# Nanobody mutations at a helix and strand surface of bacterial thioredoxin

The nanobody covers a patch of bacterial thioredoxin formed by two helices, a strand and nearby loops, where hydrophobic side chains lie among charged ones.

Target: MMQAISETDFDEMLHRSEGLVLVDFWADWCGPCSSVGPVLEELAPSYEGQVDFYKVDADKNQQLMRAFGVKSIPTVLLLKPREGGADVVGQLVGSSPMPTYRALIERALNPPPTLMQRFLGLFGSRS

Starting nanobody: QVQLQESGGGLVQAGGSLRLSCTYSGQDRGIESLGWFRQAPGKERETVATIDVGYNIIQYADAVKGRFTISRDNAKDTVYLEMNSLKPEDTAVYYCASEDLENEYDAYQNWGQGTQVTVSS

Computed backbone of the complex, before any changes:
């Protein structure tokens, strides 16, 4: 379910993504990392078609670690792909329970409206 | 060795817009990331926006999301900050900075002189 991704296929993955991308940075030596993977695997089916879940081996992908400013693991990032790159729209450092990851994803999929959006929605535009 | 020079600061009314530019030179292919930072009087310097050079990963401070846009023009060795919907609390000296490739994590080593942005009410 959670696919491994590396520096060599990261750009292509971003270009092909139609939704959000969740990335779990982990390593074999990281004790707390062992609790994050299973939680994300249990959560992922609820977001099929909306969020693609990946894992990145921190020991083998130092350039990705630097690109995201990841200094410790486990770290989970939520990305919004754009032409030529991505925006980081969520981050959790350390292990967290499932509701915390769910809330991160839900906020990104359903962001609160801006003041302008609320204004336009309240009055409506007829033209 | 990387040298950075900001421009585009000035005085602007609240709600207005400015575009800051930062030209970088010096060490070829020695830049990991570029960023804009700001320091208001009496406050600590804070991150505004960053862009990773390798993967173009962009991060913004919460206070500027939706209003500011960082971008990079590789042909001109220039990074920009488009600032819209400016507020008086955006008043600060804005600095451009870069992180050297293969150095310490999150350590911005090279800094410009800064450019003043003043937003009047």
């Amino acid at each position: 379910m959670m696919q491994a991704i590396s520096e060599t296929d990261f750009d292509e993955m971003l270009h092909r993504s139609e939704g959000l991308v969740l990335v779990d940075f982990w390593a074999d030596w990281c004790g707390p990392c062992s609790s994050v993977g299973p939680v994300l695997e249990e959560l992922a089916p609820s977001y099929e078609g909306q969020v693609d879940f990946y894992k990145v081996d921190a020991d083998k992908n130092q350039q990705l670690m630097r690109a995201f400013g990841v200094k410790s693991i486990p770290t989970v990032l939520l990305l919004k792909p754009r032409e030529g790159g991505a925006d980081v729209v969520g981050q959790l450092v350390g292990s967290s329970p499932m509701p915390t990851y769910r809330a991160l994803i839900e906020r990104a999929l359903n962001p609160p409206p801006t003041l302008m959006q609320r204004f336009l929605g309240l009055f409506g535009s007829r033209s | 060795q990387v040298q950075l020079q900001e421009s585009g600061g000035g005085l602007v009314q609240a709600g207005g817009s400015l575009r800051l530019s930062c030209t970088y030179s010096g060490q070829d292919r020695g830049i990991e990331s570029l960023g804009w930072f700001r320091q208001a009087p009496g406050k600590e310097r804070e991150t505004v926006a960053t862009i990773d050079v390798g993967y173009n990963i962009i991060q913004y401070a919460d206070a500027v999301k939706g209003r500011f846009t960082i971008s990079r023009d590789n042909a001109k060795d220039t990074v920009y900050l488009e600032m819209n919907s400016l507020k008086p609390e955006d008043t600060a000296v804005y600095y451009c900075a870069s992180e050297d490739l293969e150095n310490e994590y999150d350590a911005y080593q090279n800094w410009g002189q800064g450019t003043q942005v003043t937003v009047s009410s």

All structures and outcomes here are computed predictions for the interface, not measurements. Numbering is sequential along each chain rather than by an antibody scheme. Mutations are always in the nanobody, and each mutant is compared with the parent, the best design so far.

## I58->K/Q59->D

In CDR2, I58 rests against target R82 and forms backbone hydrogen bonds with target A86 and V88, while Q59 contacts V88. The mutant is predicted to weaken binding and is not kept. It cannot be placed reliably on the target, so the cause is unresolved.

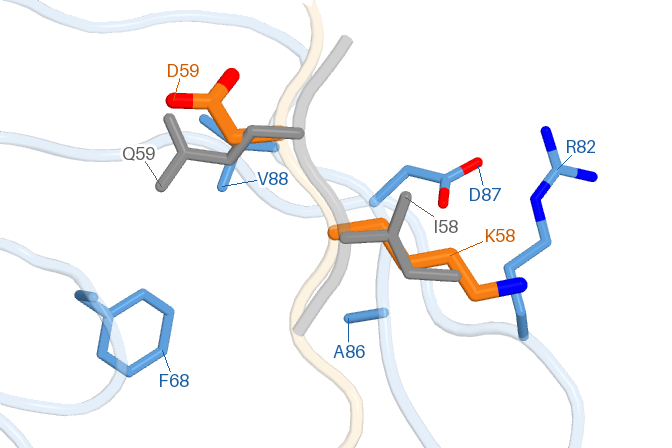
I58->K/Q59->D near target R82, A86, D87 and V88, with old side chains gray, new ones orange and target residues blue. Dashes in these pictures mark polar contacts in a single prediction; the description keeps to bonds found in a majority of the models.

## Y55->L/N56->S

Y55 lies against target F10, D11, L64 and A67, and N56 hydrogen-bonds to target R82, G84 and A86. Predicted affinity falls sharply, and the parent stays. No dependable pose emerges, but the smaller side chains may give up both helix coverage and a loop anchor.

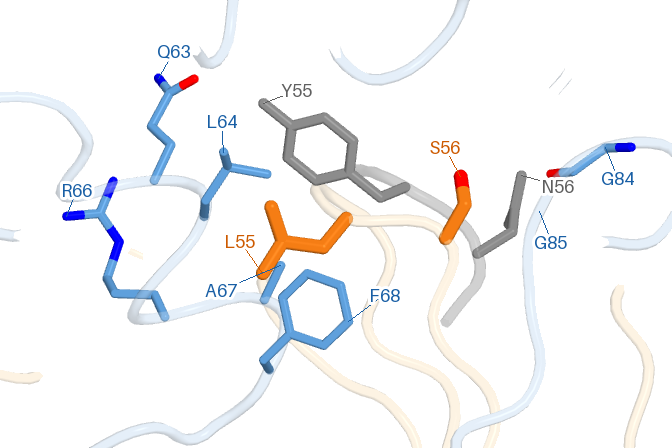
Y55->L/N56->S laid onto the parent's pose, near target L64, A67, G84 and G85.

## Y55->F/Y108->W

Y55 covers the target's helical patch, whereas Y108 in CDR3 has no lasting contact. The calculation favors this mutant, which becomes the parent. F55 retains target F10, L64 and A67 and trades D11 for E7 and Q63. Losing the hydroxyl may let the ring settle better on this partly hydrophobic surface. W108 makes no steady contact, though its contribution cannot be excluded.

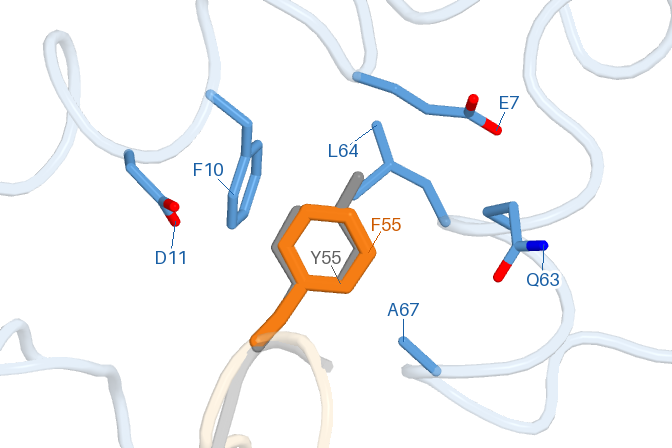
Y55->F among target E7, F10, D11, Q63, L64 and A67.

## D52->A/G54->R

D52 contacts target A67, and G54 has no steady partner. The pair is predicted to strengthen binding and is carried forward. A52 still meets A67, and R54 hydrogen-bonds to target Q63, although binder N56 and I58 lose their contacts with target R82. Removing a carboxylate beside a methyl group and adding a positive charge near an acidic helix could each help.

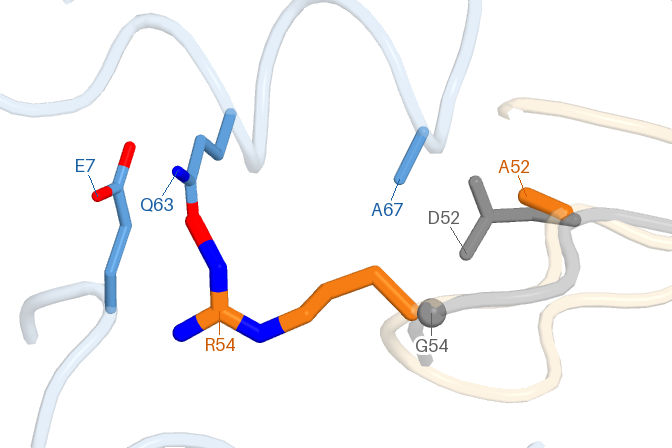
D52->A/G54->R beside target E7, Q63 and A67.

## E32->T/F55->Y

E32 in CDR1 forms a salt bridge with target R66, and F55 spans the helical patch. This mutant is expected to be a much weaker binder and is dropped. T32 offers R66 only a hydrogen bond, and Y55 shifts from target E7 and Q63 back to D11. Binder Q59 exchanges a hydrogen bond to the target F68 backbone for one to Q91. The lost ion pair, the restored hydroxyl or both may be responsible.

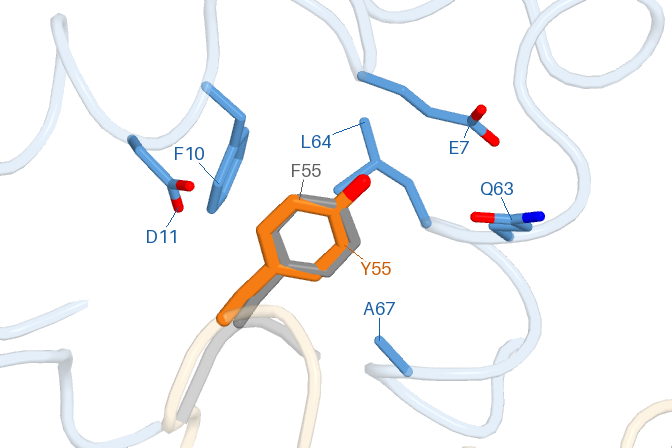
F55->Y among target E7, F10, D11, Q63, L64 and A67.

## F55->R

F55 contacts target E7, F10, Q63, L64 and A67. Replacing it with arginine is strongly disfavored by the calculation, so phenylalanine stays. R55 gains a salt bridge with target D11 and a hydrogen bond to the E7 backbone, but leaves Q63 and A67. Binder N56 and I58 also regain target R82. These gains apparently cannot make up for a flat, nonpolar ring.

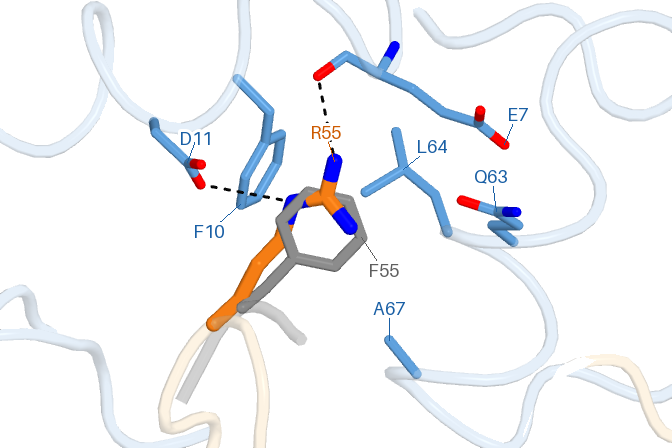
F55->R among target E7, F10, D11, Q63, L64 and A67.

## E32->S/F55->N

E32 pairs with target R66, and F55 covers the surface around target F10 and L64. Predicted affinity drops steeply, leaving the parent in place. The bound position is uncertain, but short, neutral polar side chains probably replace neither the charge nor the ring.

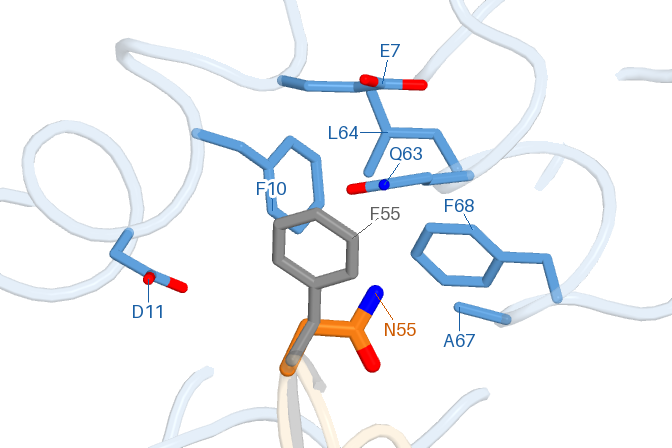
F55->N laid onto the parent's pose, near target F10, L64, A67 and F68.

## I58->R

In this parent, I58 engages the target only through backbone hydrogen bonds with A86 and V88. The mutant is expected to be a stronger binder and becomes the parent. R58 keeps those bonds and adds none, so direct contacts do not explain the gain. Attraction to nearby target E83 and D87 is possible. If so, the earlier lysine here was either a poor substitute or offset by the accompanying Q59->D.

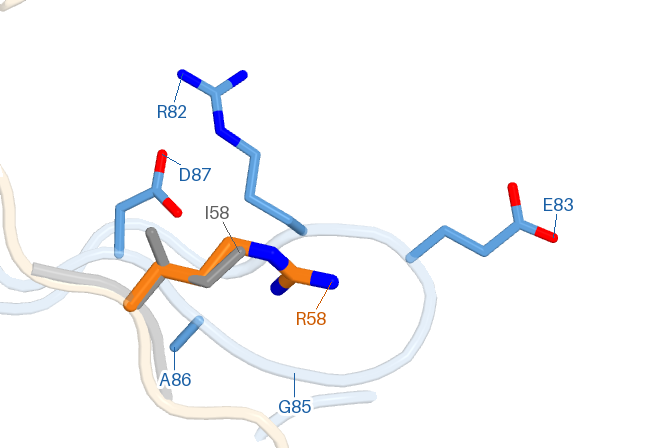
I58->R near target R82, E83, A86 and D87.

## N103->D/D106->M

In CDR3, N103 has no steady contact, and D106, which began in a salt bridge with target K71, now only grazes it. Predicted binding is essentially unchanged, and the parent is retained. M106 lies against target G69 and K71, binder R58 reaches target D87, and D103 finds no partner. The added contacts seem to be worth little.

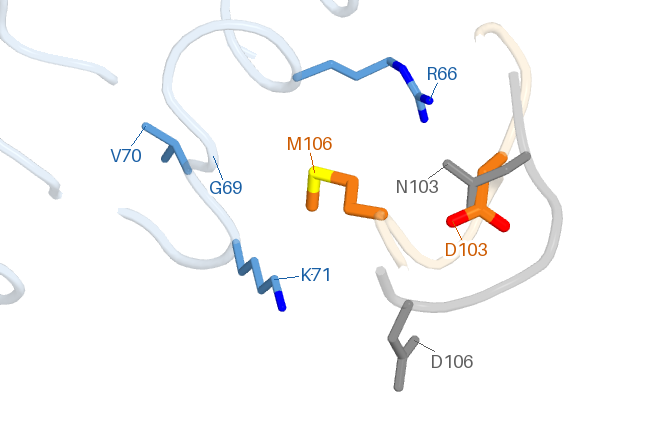
N103->D/D106->M near target R66, G69 and K71, with the parent laid onto the mutant's pose.

## D106->M/A107->N

D106 is marginally in contact with target K71, and A107 has no regular partner. The calculation again finds no real difference, so neither mutation is kept. This time M106 makes no lasting contact, and N107 just brushes K71. This part of CDR3 appears peripheral to the interface.

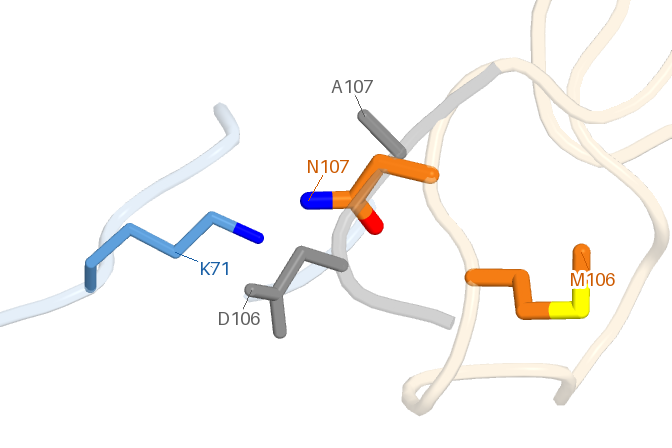
D106->M/A107->N near target K71, with the parent laid onto the mutant's pose.

## R54->K/R58->E

In the current parent, R54 both hydrogen-bonds to target Q63 and forms a salt bridge with target D11, while R58 pairs with the target strand through its backbone. The mutations are predicted to weaken binding greatly and are discarded. K54 loses D11 and scarcely reaches Q63. E58 gains a salt bridge with target R82 but sits near the like-charged D87. Lysine's shorter reach and this repulsion may both contribute.

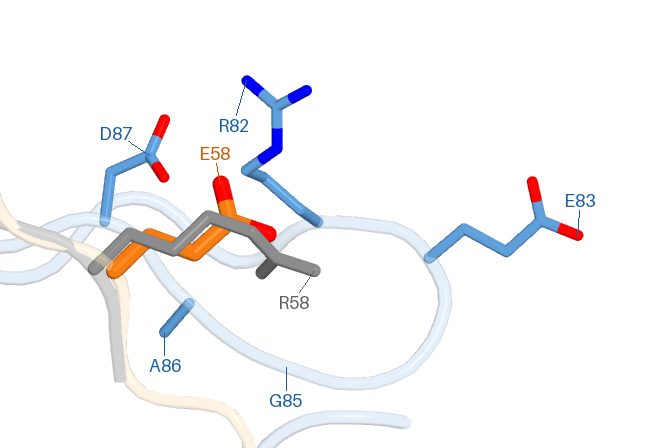
R58->E near target R82, E83, A86 and D87.

## A52->S/R58->Y

A52 contacts target A67, and the R58 backbone binds target A86 and V88. Predicted affinity falls, and the parent stands. S52 keeps A67, while Y58 adds a hydrogen bond to target R82 and lies against R82 and D87. The salt bridge to target R66 passes from binder E32 to E99. The lost positive charge or the added polarity beside A67 could outweigh the new contacts.

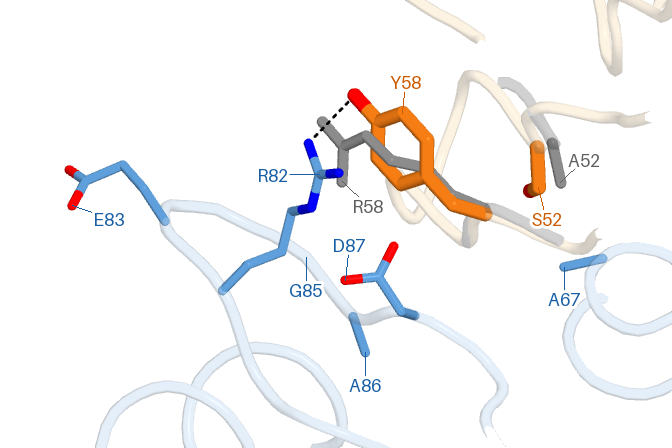
A52->S/R58->Y near target A67, R82, A86 and D87.

## R54->W

R54 links target D11 and Q63. Tryptophan here is expected to give a far weaker binder and is not adopted. W54 leans on Q63 without either polar bond, and neighboring binder F55 loses target E7, Q63 and A67. The bulky indole probably both removes the charge pairing and displaces the adjacent ring.

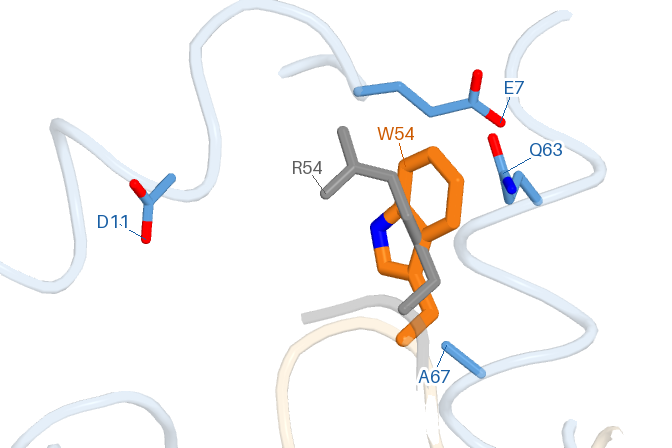
R54->W near target E7, D11, Q63 and A67.

## R58->L/D106->P

R58 sits on the target strand, and D106 is at the edge of target K71. The calculation heavily disfavors the pair, so the parent remains. L58 preserves the backbone hydrogen bonds and P106 has no steady contact, which leaves the size of the drop unexplained. Loss of charge at 58 or a proline constraint on CDR3 may be involved.

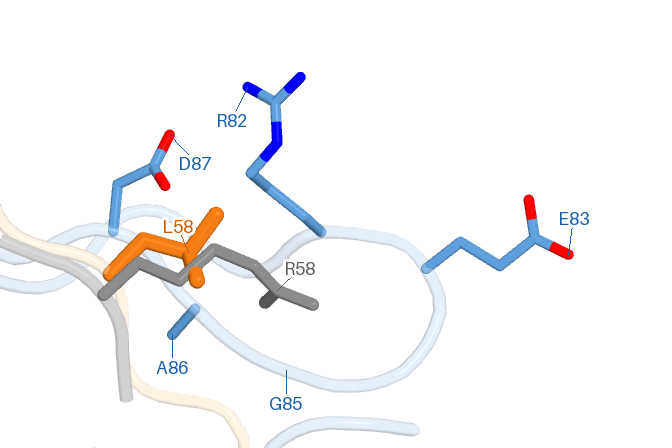
R58->L near target R82, E83, A86 and D87.

## F55->M

In this parent, F55 touches target E7, F10, D11, Q63, L64 and A67. Predicted affinity falls substantially with methionine, and the mutation is not kept. M55 reaches target F68 but leaves E7, Q63 and A67. Binder E32 also loses its salt bridge with target R66, and binder R54 its hydrogen bond to Q63. Hydrophobicity alone seems insufficient, and the rigid ring may help position the surrounding contacts.

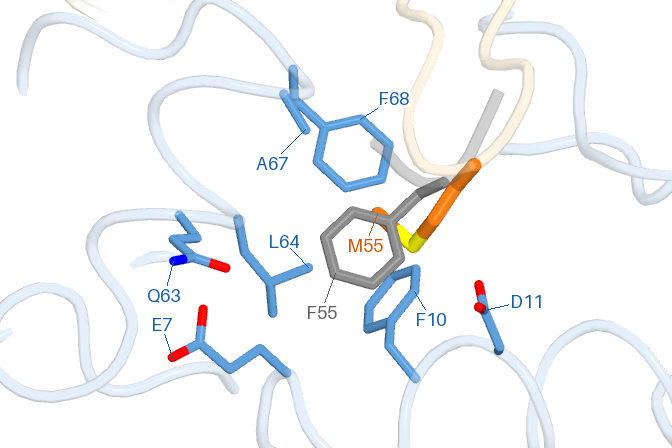
F55->M among target F10, D11, L64, A67 and F68.

## D52->A/G54->R/Y55->F/I58->R/Y108->W

The best design carries these mutations. It has a confidently modelled interface and is predicted to bind much more strongly than the starting nanobody.

Final nanobody: QVQLQESGGGLVQAGGSLRLSCTYSGQDRGIESLGWFRQAPGKERETVATIAVRFNIRQYADAVKGRFTISRDNAKDTVYLEMNSLKPEDTAVYYCASEDLENEYDAWQNWGQGTQVTVSS

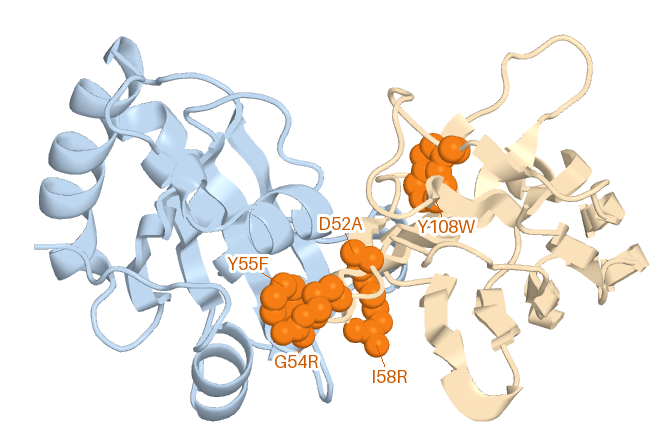
The final complex, with the target pale blue, the nanobody pale orange and side chains that differ from the start as orange spheres.

## What the predictions favor on this target

CDR2 carries most of the interface. The predictions favor phenylalanine at binder position 55, over target F10, L64 and A67, and arginine at 54, reaching target D11 and Q63. They also favor arginine at 58, near the target's acidic E83 and D87, with its backbone bonded to A86 and V88.

The favored design keeps a small nonpolar residue at 52 and a glutamate at 32 opposite target R66, although neither is tested alone. Binder N56 hydrogen-bonds to target G84 and A86, while I57 and Q59 cover target F68 and V88.

The clearest things to avoid are flexible or charged replacements for the ring at 55 and a bulky aromatic at 54. Acidic or neutral replacements for R58 are also disfavored, though only in combination with other mutations. Extra contacts near target K71 or R82 bring no predicted gain in the mutants that make them.